Mutating a minibinder against a Suillus DRBM domain

A methionine on a strand offers its flexible, nonpolar side chain at the binding site of this target, a DRBM domain-containing protein from Suillus. The site also takes in helical surface and acidic loop residues, and the binder is a miniprotein of 72 residues. All structures and binding effects described here are predicted by computer, not measured in a laboratory.

Target sequence, possibly one domain of the full protein: MSSHFVMHLNNIMQAKYGVSSTSRIKYEETPSGPQNTIVWTVTYFINDMKYGEASATSKKAAKEAAAQKTIDMLEAED

Starting binder: PPAGIFRFNDDPGASLDVDLSGLSAEDRERLAAFRDYFDAIMARKKTAAARRRARRVRAILIKDNFGIDVPQ

The predicted pose of the binder on its target:
Amino acid sequence: MSSHFVMHLNNIMQAKYGVSSTSRIKYEETPSGPQNTIVWTVTYFINDMKYGEASATSKKAAKEAAAQKTIDMLEAED
Amino acid sequence: PPAGIFRFNDDPGASLDVDLSGLSAEDRERLAAFRDYFDAIMARKKTAAARRRARRVRAILIKDNFGIDVPQ
């Protein structure tokens, strides 16, 4: 594993919110496309607001990319 | 602010006004909570550069979540 954006996002939220961080971070995974070319889209929500969204051919890659975009937004607002 | 306008606080003496017409009651509640969140962020910013970065994120979030284009 060469990427840790999901872990880093969780650490950022833990630092900001402590024990309530788990209820403030949510994500959705949505498959699309034909069976032999499934594309996964992952969207992160922070405090019920959509933040980062990304698509990839694996759920893991989509989630890592969406987490990275979410981190970038949280760092820019902070 | 005029009826149907939702105000975010911005720099001292400035505000962002958002038209609520066309938003559902649920989305108005989400926008109100988001305004409270972001006004607190803006109040902590000490430089114009920091406030400018935060306003850009706010504009992106408002567009992505509510379909409203805002200046910044």

At the start, binder Phe34, Asn65 and Phe66 surround that methionine, target Met49, while binder Tyr37, Phe38, Ile41 and Val57 gather around Glu77 on a target helix. Binder Leu61 lies against target Tyr51 and Met73. Every mutation is in the binder, and each trial is compared with the parent sequence, the best design up to that point.

Trial 1. Problem: What does Ala54Met/Val57Phe do in the binder's second helix? Solution: Predicted binding is reduced, and the parent sequence stays. Met54 rests on target Ala76 and Glu77, which alanine only grazes. Phe57 keeps target Ala76 but trades Glu77 for Asp72 and Met73, while binder Leu61 loses its contact with that methionine. The ring may crowd Leu61 out, a cost that new hydrogen bonds from binder Arg44 and Lys45 apparently do not repay.

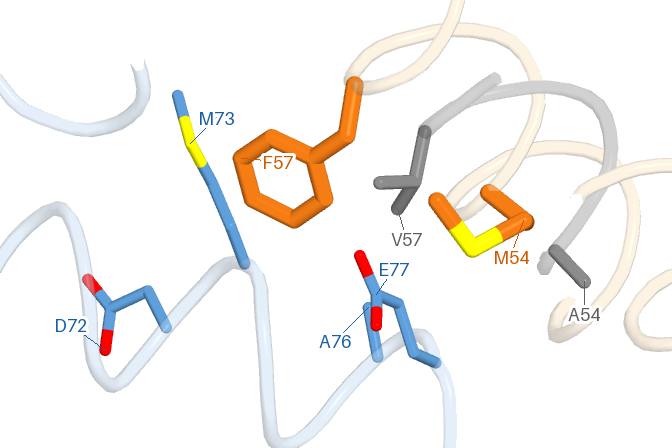
Val57Phe and Ala54Met, with old side chains in gray, new ones in orange, and target Asp72, Met73, Ala76 and Glu77 in blue. Throughout, dashed lines are the polar contacts of just the one model drawn; the text counts only contacts that most of the models share.

Trial 2. Problem: How does Ala33Arg/Phe34Leu fare in the first helix? Solution: It gives a better predicted binder, which becomes the parent sequence. Where alanine has no steady contact, the positive Arg33 forms a salt bridge with target Asp48, and Leu34 preserves the nonpolar contact with target Met49. Binder Tyr37 also gains target Lys16, and binder Val57 gains target Met73. The salt bridge is a plausible contributor, though neither mutation is tested alone.

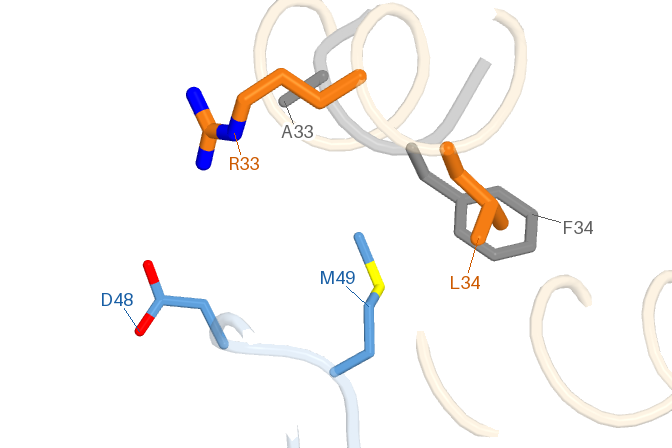
Phe34Leu and Ala33Arg beside target Asp48 and Met49.

Trial 3. Problem: What follows from Tyr37Arg/Asn65Phe, one mutation in each helix? Solution: Predicted binding is greatly reduced, and the variant cannot be placed reliably on the target. In the parent sequence, Tyr37 hydrogen bonds to target Lys16 and Glu77, and Asn65 to the backbone of target Lys50. Arginine would bring positive charge near target Lys16, and phenylalanine lacks asparagine's hydrogen-bonding amide, so either could be responsible.

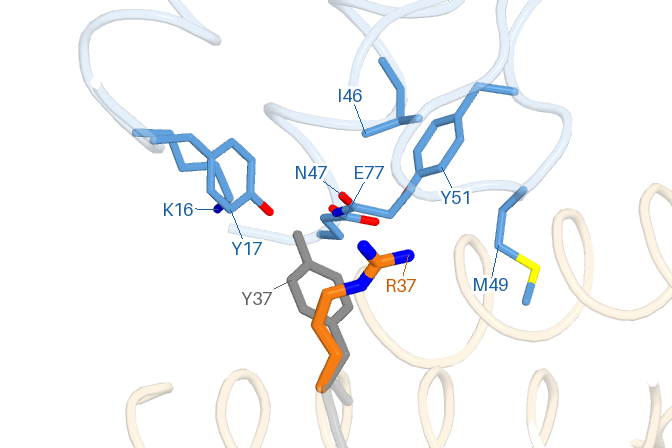
Tyr37Arg laid onto the parent's pose, near target Lys16, Tyr17, Tyr51 and Glu77.

Trial 4. Problem: What is the effect of Arg33Lys/Asp64Pro? Solution: The pair is predicted to be very harmful. Lys33 keeps the charge but loses the salt bridge to target Asp48. Pro64 merely brushes target Lys50, replacing an aspartate with no steady contact, and may distort the second helix. Binder Tyr37 also loses its packing against target Lys16, as does binder Val57 against target Ala76.

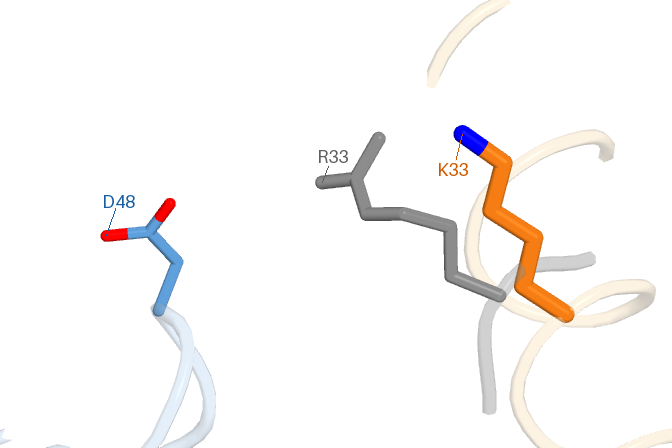
Arg33Lys beside target Asp48.

Trial 5. Problem: How does the binder respond to Arg30Phe/Asn65Leu? Solution: It becomes a far poorer predicted binder, with no dependable model of the complex. In the parent sequence, Arg30 in the first helix and Asn65 in the second both touch target Met49, and they hydrogen bond to the target backbone at Asp48 and Lys50, respectively. Nonpolar side chains cannot supply such bonds, which may explain the loss.

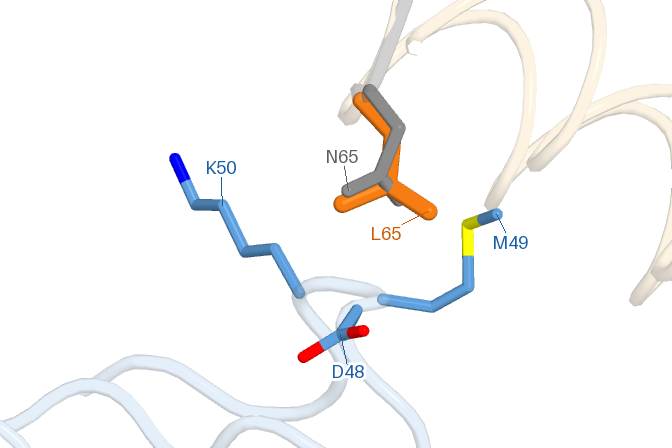
Asn65Leu laid onto the parent's pose, with target Asp48, Met49 and Lys50.

Trial 6. Problem: What happens with Gly13Ala/Val18Ile, in a loop and the second strand? Solution: Predicted binding is essentially unchanged, so the parent sequence stays. Neither position has a steady target contact before or after, which probably leaves these small additions of bulk with little to affect.

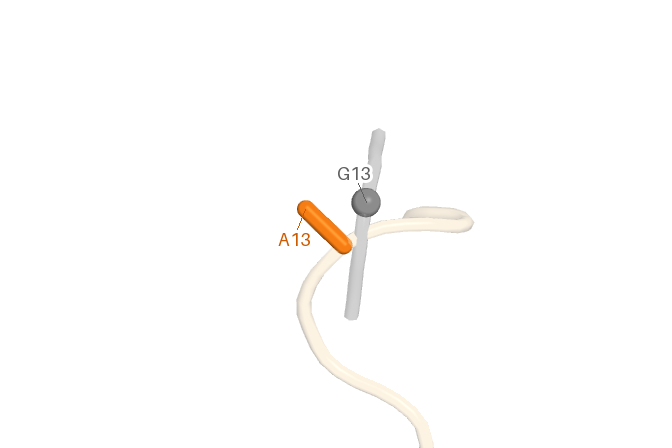
Gly13Ala, with no target residue close enough to draw.

Trial 7. Problem: What do the tyrosines of Lys45Tyr/Asn65Tyr bring? Solution: They are predicted to be severely harmful, and the binder's placement becomes uncertain. The parent's Lys45, in the loop between the helices, hydrogen bonds to the backbone of target Asp78, as Asn65 does at target Lys50. Tyrosine can form hydrogen bonds too, but its bulky ring may hold the hydroxyl out of position.

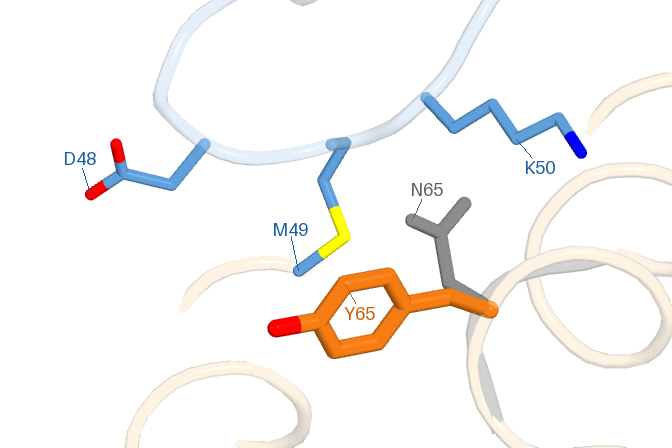
Asn65Tyr laid onto the parent's pose, near target Asp48, Met49 and Lys50.

Trial 8. Problem: How does Leu34Ile/Lys45Arg compare with the parent sequence? Solution: It is a much poorer predicted binder. Ile34 still touches target Met49. Arg45 keeps the backbone hydrogen bond to target Asp78 and adds packing and a salt bridge there, plus a bond to the backbone of target Glu77. These contacts do not explain the result, although isoleucine generally suits a helix less well than leucine.

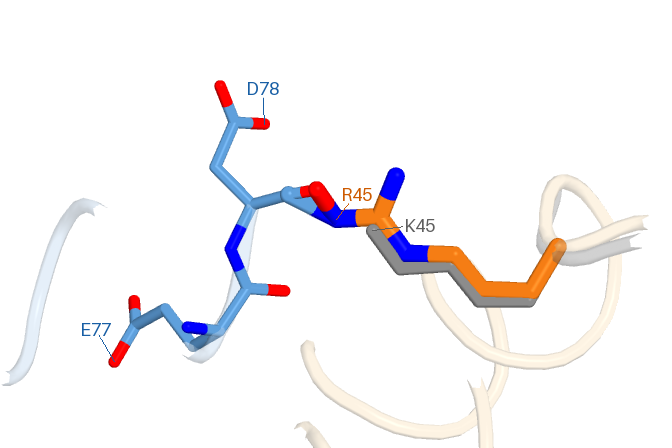
Lys45Arg beside target Glu77 and Asp78.

Trial 9. Problem: What comes of an aromatic residue in each helix, Leu34Trp/Arg53Phe? Solution: Predicted binding is reduced. Trp34 reaches target Tyr51 as well as Met49, and Phe53 settles on target Glu75 and Ala76, where arginine only skims Ala76. Binder Arg44 and Lys45 gain hydrogen bonds to the target backbone, but binder Tyr37 and Val57 lose packing against target Lys16 and Glu77, respectively. The new rings may shift how the helices sit.

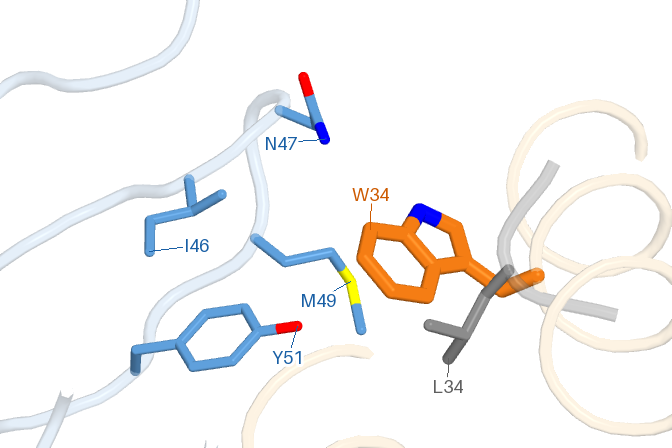
Leu34Trp with target Ile46, Asn47, Met49 and Tyr51.

Trial 10. Problem: What does Lys45Asn/Val57His change? Solution: Predicted binding is sharply reduced. The shorter Asn45 hardly reaches target Asp78 and loses the backbone hydrogen bond, while His57 keeps target Met73 and Ala76 but leaves Glu77. Binder Leu34 and Tyr37 also lose packing against target Met49 and Lys16, respectively, suggesting that the fit loosens well beyond the mutated positions.

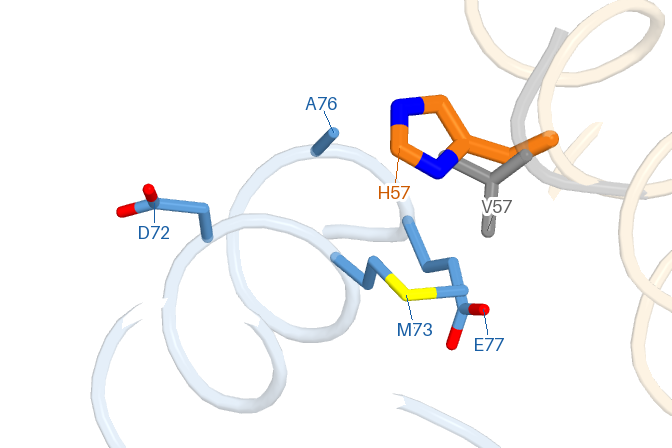
Val57His with target Asp72, Met73, Ala76 and Glu77.

Trial 11. Problem: How does the second helix take Leu61Ile/Phe66Ala? Solution: The pair is predicted to be harmful. Ile61 retains leucine's contacts with target Tyr51 and Met73 and adds Met49, but Ala66 loses the ring's contact with target Met49. Lost nonpolar cover is a reasonable explanation, though the altered branching at binder position 61 may also matter.

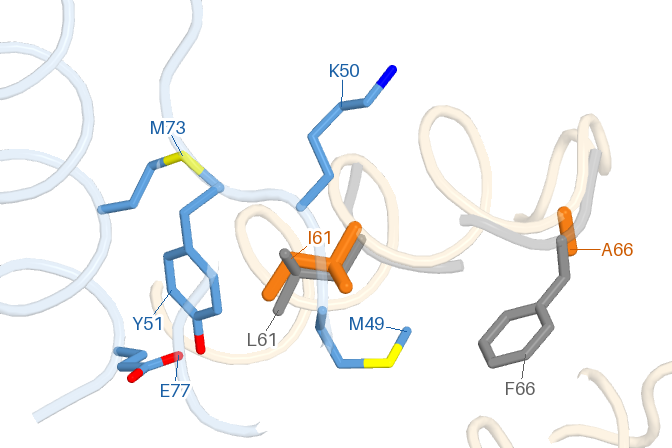
Leu61Ile and Phe66Ala with target Met49, Lys50, Tyr51, Met73 and Glu77.

Trial 12. Problem: What is the outcome of Leu34Tyr/Leu61Pro? Solution: This is a far poorer predicted binder, lacking any trustworthy bound arrangement. The parent's Leu34 rests on target Met49, and its Leu61 on target Tyr51 and Met73. Proline may disrupt the second helix and strip away that packing, while tyrosine adds bulk and polarity beside a nonpolar partner.

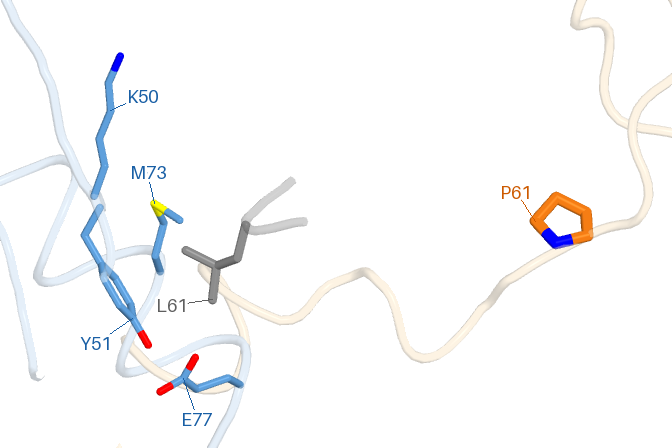
Leu61Pro laid onto the parent's pose, near target Lys50, Tyr51, Met73 and Glu77.

Trial 13. Problem: What happens with Phe6Val/Val57Gln? Solution: Predicted binding is improved, and this variant becomes the parent sequence. Binder position 6, in the first strand, has no steady target contact with either side chain. Gln57 stays against target Ala76 and Glu77 but gives up Met73, and binder Tyr37 loses packing against target Lys16. The contacts do not account for the gain, and neither mutation can be credited separately.

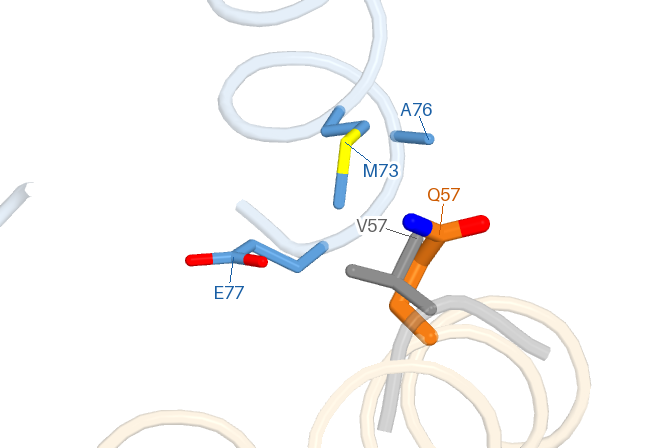
Val57Gln beside target Met73, Ala76 and Glu77.

Trial 14. Problem: How does Arg33Pro/Leu61Arg fare? Solution: It is predicted to be very harmful, and no reliable complex emerges. Proline removes the side chain that pairs with target Asp48 and may bend the first helix. Arg61 would put a charge where leucine meets target Tyr51 and Met73, probably a poor match for that largely nonpolar patch.

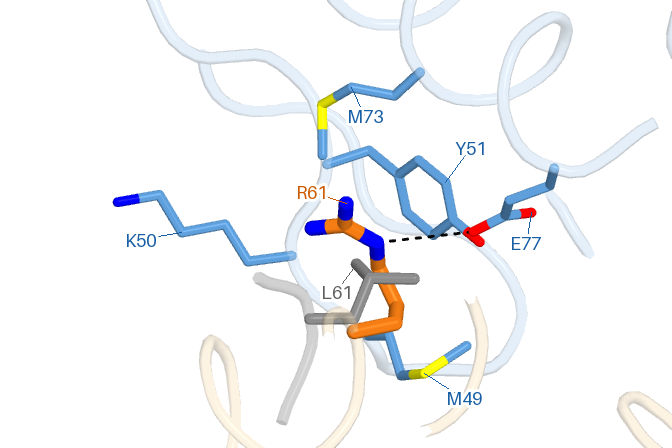
Leu61Arg with target Met49, Lys50, Tyr51, Met73 and Glu77.

Trial 15. Problem: What results from Arg44Leu/Leu61Tyr? Solution: Predicted binding is greatly reduced, leaving the bound position in doubt. In the current parent sequence, Arg44 of the first helix forms a salt bridge with target Asp78, which leucine cannot do. Tyr61 may also be too large for the space that leucine fills against target Tyr51 and Met73.

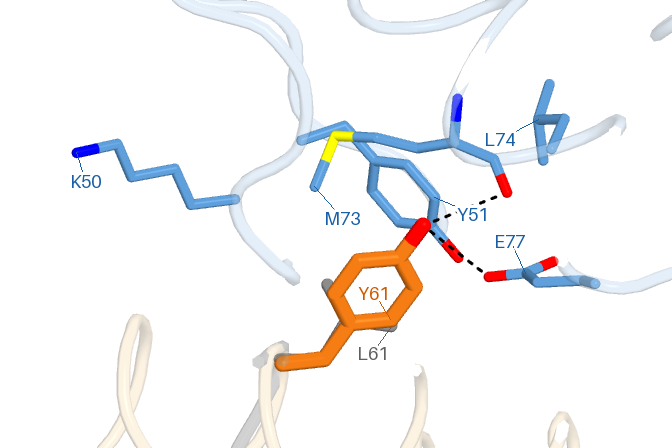
Leu61Tyr with target Lys50, Tyr51, Met73, Leu74 and Glu77.

Trial 16. Problem: What is the effect of Lys45Arg/Leu61Ser? Solution: The variant is a much poorer predicted binder and has no convincing placement. Small, polar serine probably cannot replace leucine against target Tyr51 and Met73. Arg45, replacing a lysine that touches and hydrogen bonds to target Asp78, may share the blame, since it also accompanies the large loss in trial 8.

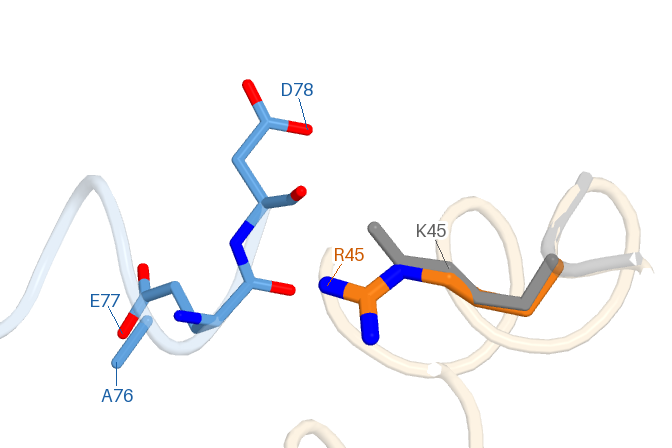
Lys45Arg laid onto the parent's pose, near target Ala76, Glu77 and Asp78.

Trial 17. Problem: What does Arg30Trp/Arg53Val do? Solution: It is predicted to be severely harmful, and the complex cannot be modelled with confidence. The parent's Arg53 only grazes target Ala76, whereas its Arg30 bonds to the backbone of target Asp48 and lies along Met49. That makes Arg30Trp the likelier cause, though both mutations remove positive charge near an acidic site.

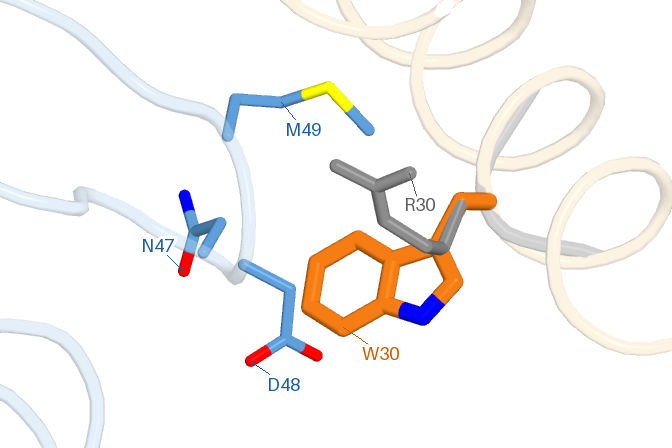
Arg30Trp laid onto the parent's pose, with target Asn47, Asp48 and Met49.

Trial 18. Problem: How does the binder respond to Asn9Ser/Gln57Val? Solution: The pair is predicted to be helpful and is carried forward. Binder position 9, in the first strand, has no steady target contact either way. Back at position 57, valine regains target Met73 while keeping Ala76 and Glu77. That nonpolar contact may help, but both swaps between valine and glutamine accompany a gain and a strand mutation, so valine's own share is unknown.

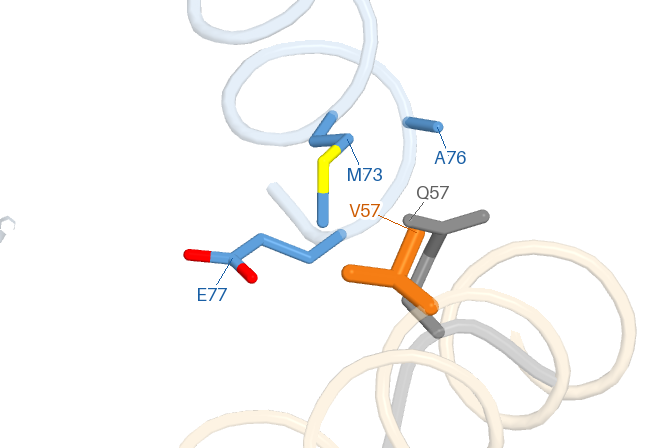
Gln57Val beside target Met73, Ala76 and Glu77.

The best design overall comes from trial 18. It differs from the start by Phe6Val/Asn9Ser/Ala33Arg/Phe34Leu and is a far better predicted binder, with a confidently modelled interface.

Final binder: PPAGIVRFSDDPGASLDVDLSGLSAEDRERLARLRDYFDAIMARKKTAAARRRARRVRAILIKDNFGIDVPQ

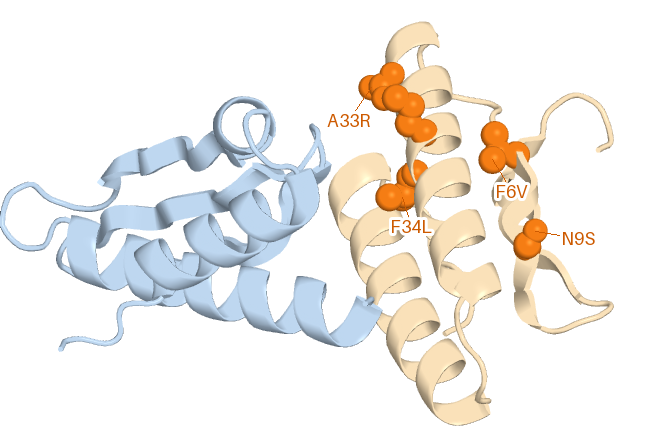
The whole final complex, with the target in pale blue, the binder in pale orange and side chains that differ from the start as orange spheres.

What does this target want from a binder? The predictions favor a closely fitted nonpolar centre: binder Leu34 and Phe66 on target Met49, binder Leu61 on target Tyr51 and Met73, and binder Val57 on target Met73, Ala76 and Glu77, although glutamine also appears acceptable there. Binder Tyr37, Phe38, Ile41 and Ala54 enclose target Glu77, with the tyrosine adding a hydrogen bond.

Around that centre, they favor positive and hydrogen-bonding side chains. Binder Arg33 and Arg44 form salt bridges with target Asp48 and Asp78, while binder Arg30, Lys45 and Asn65 bond to the target backbone at Asp48, Asp78 and Lys50, respectively.

Because the mutations come in pairs, advice on single positions is an inference. The predictions argue against prolines in the binder's helices, aromatic or other nonpolar replacements for its Arg30 and Asn65, rings at positions 34 and 57, and substitutions of its Lys45 or Leu61, even by similar residues. They favor preserving this fit and its polar anchors over simply adding contacts with larger side chains.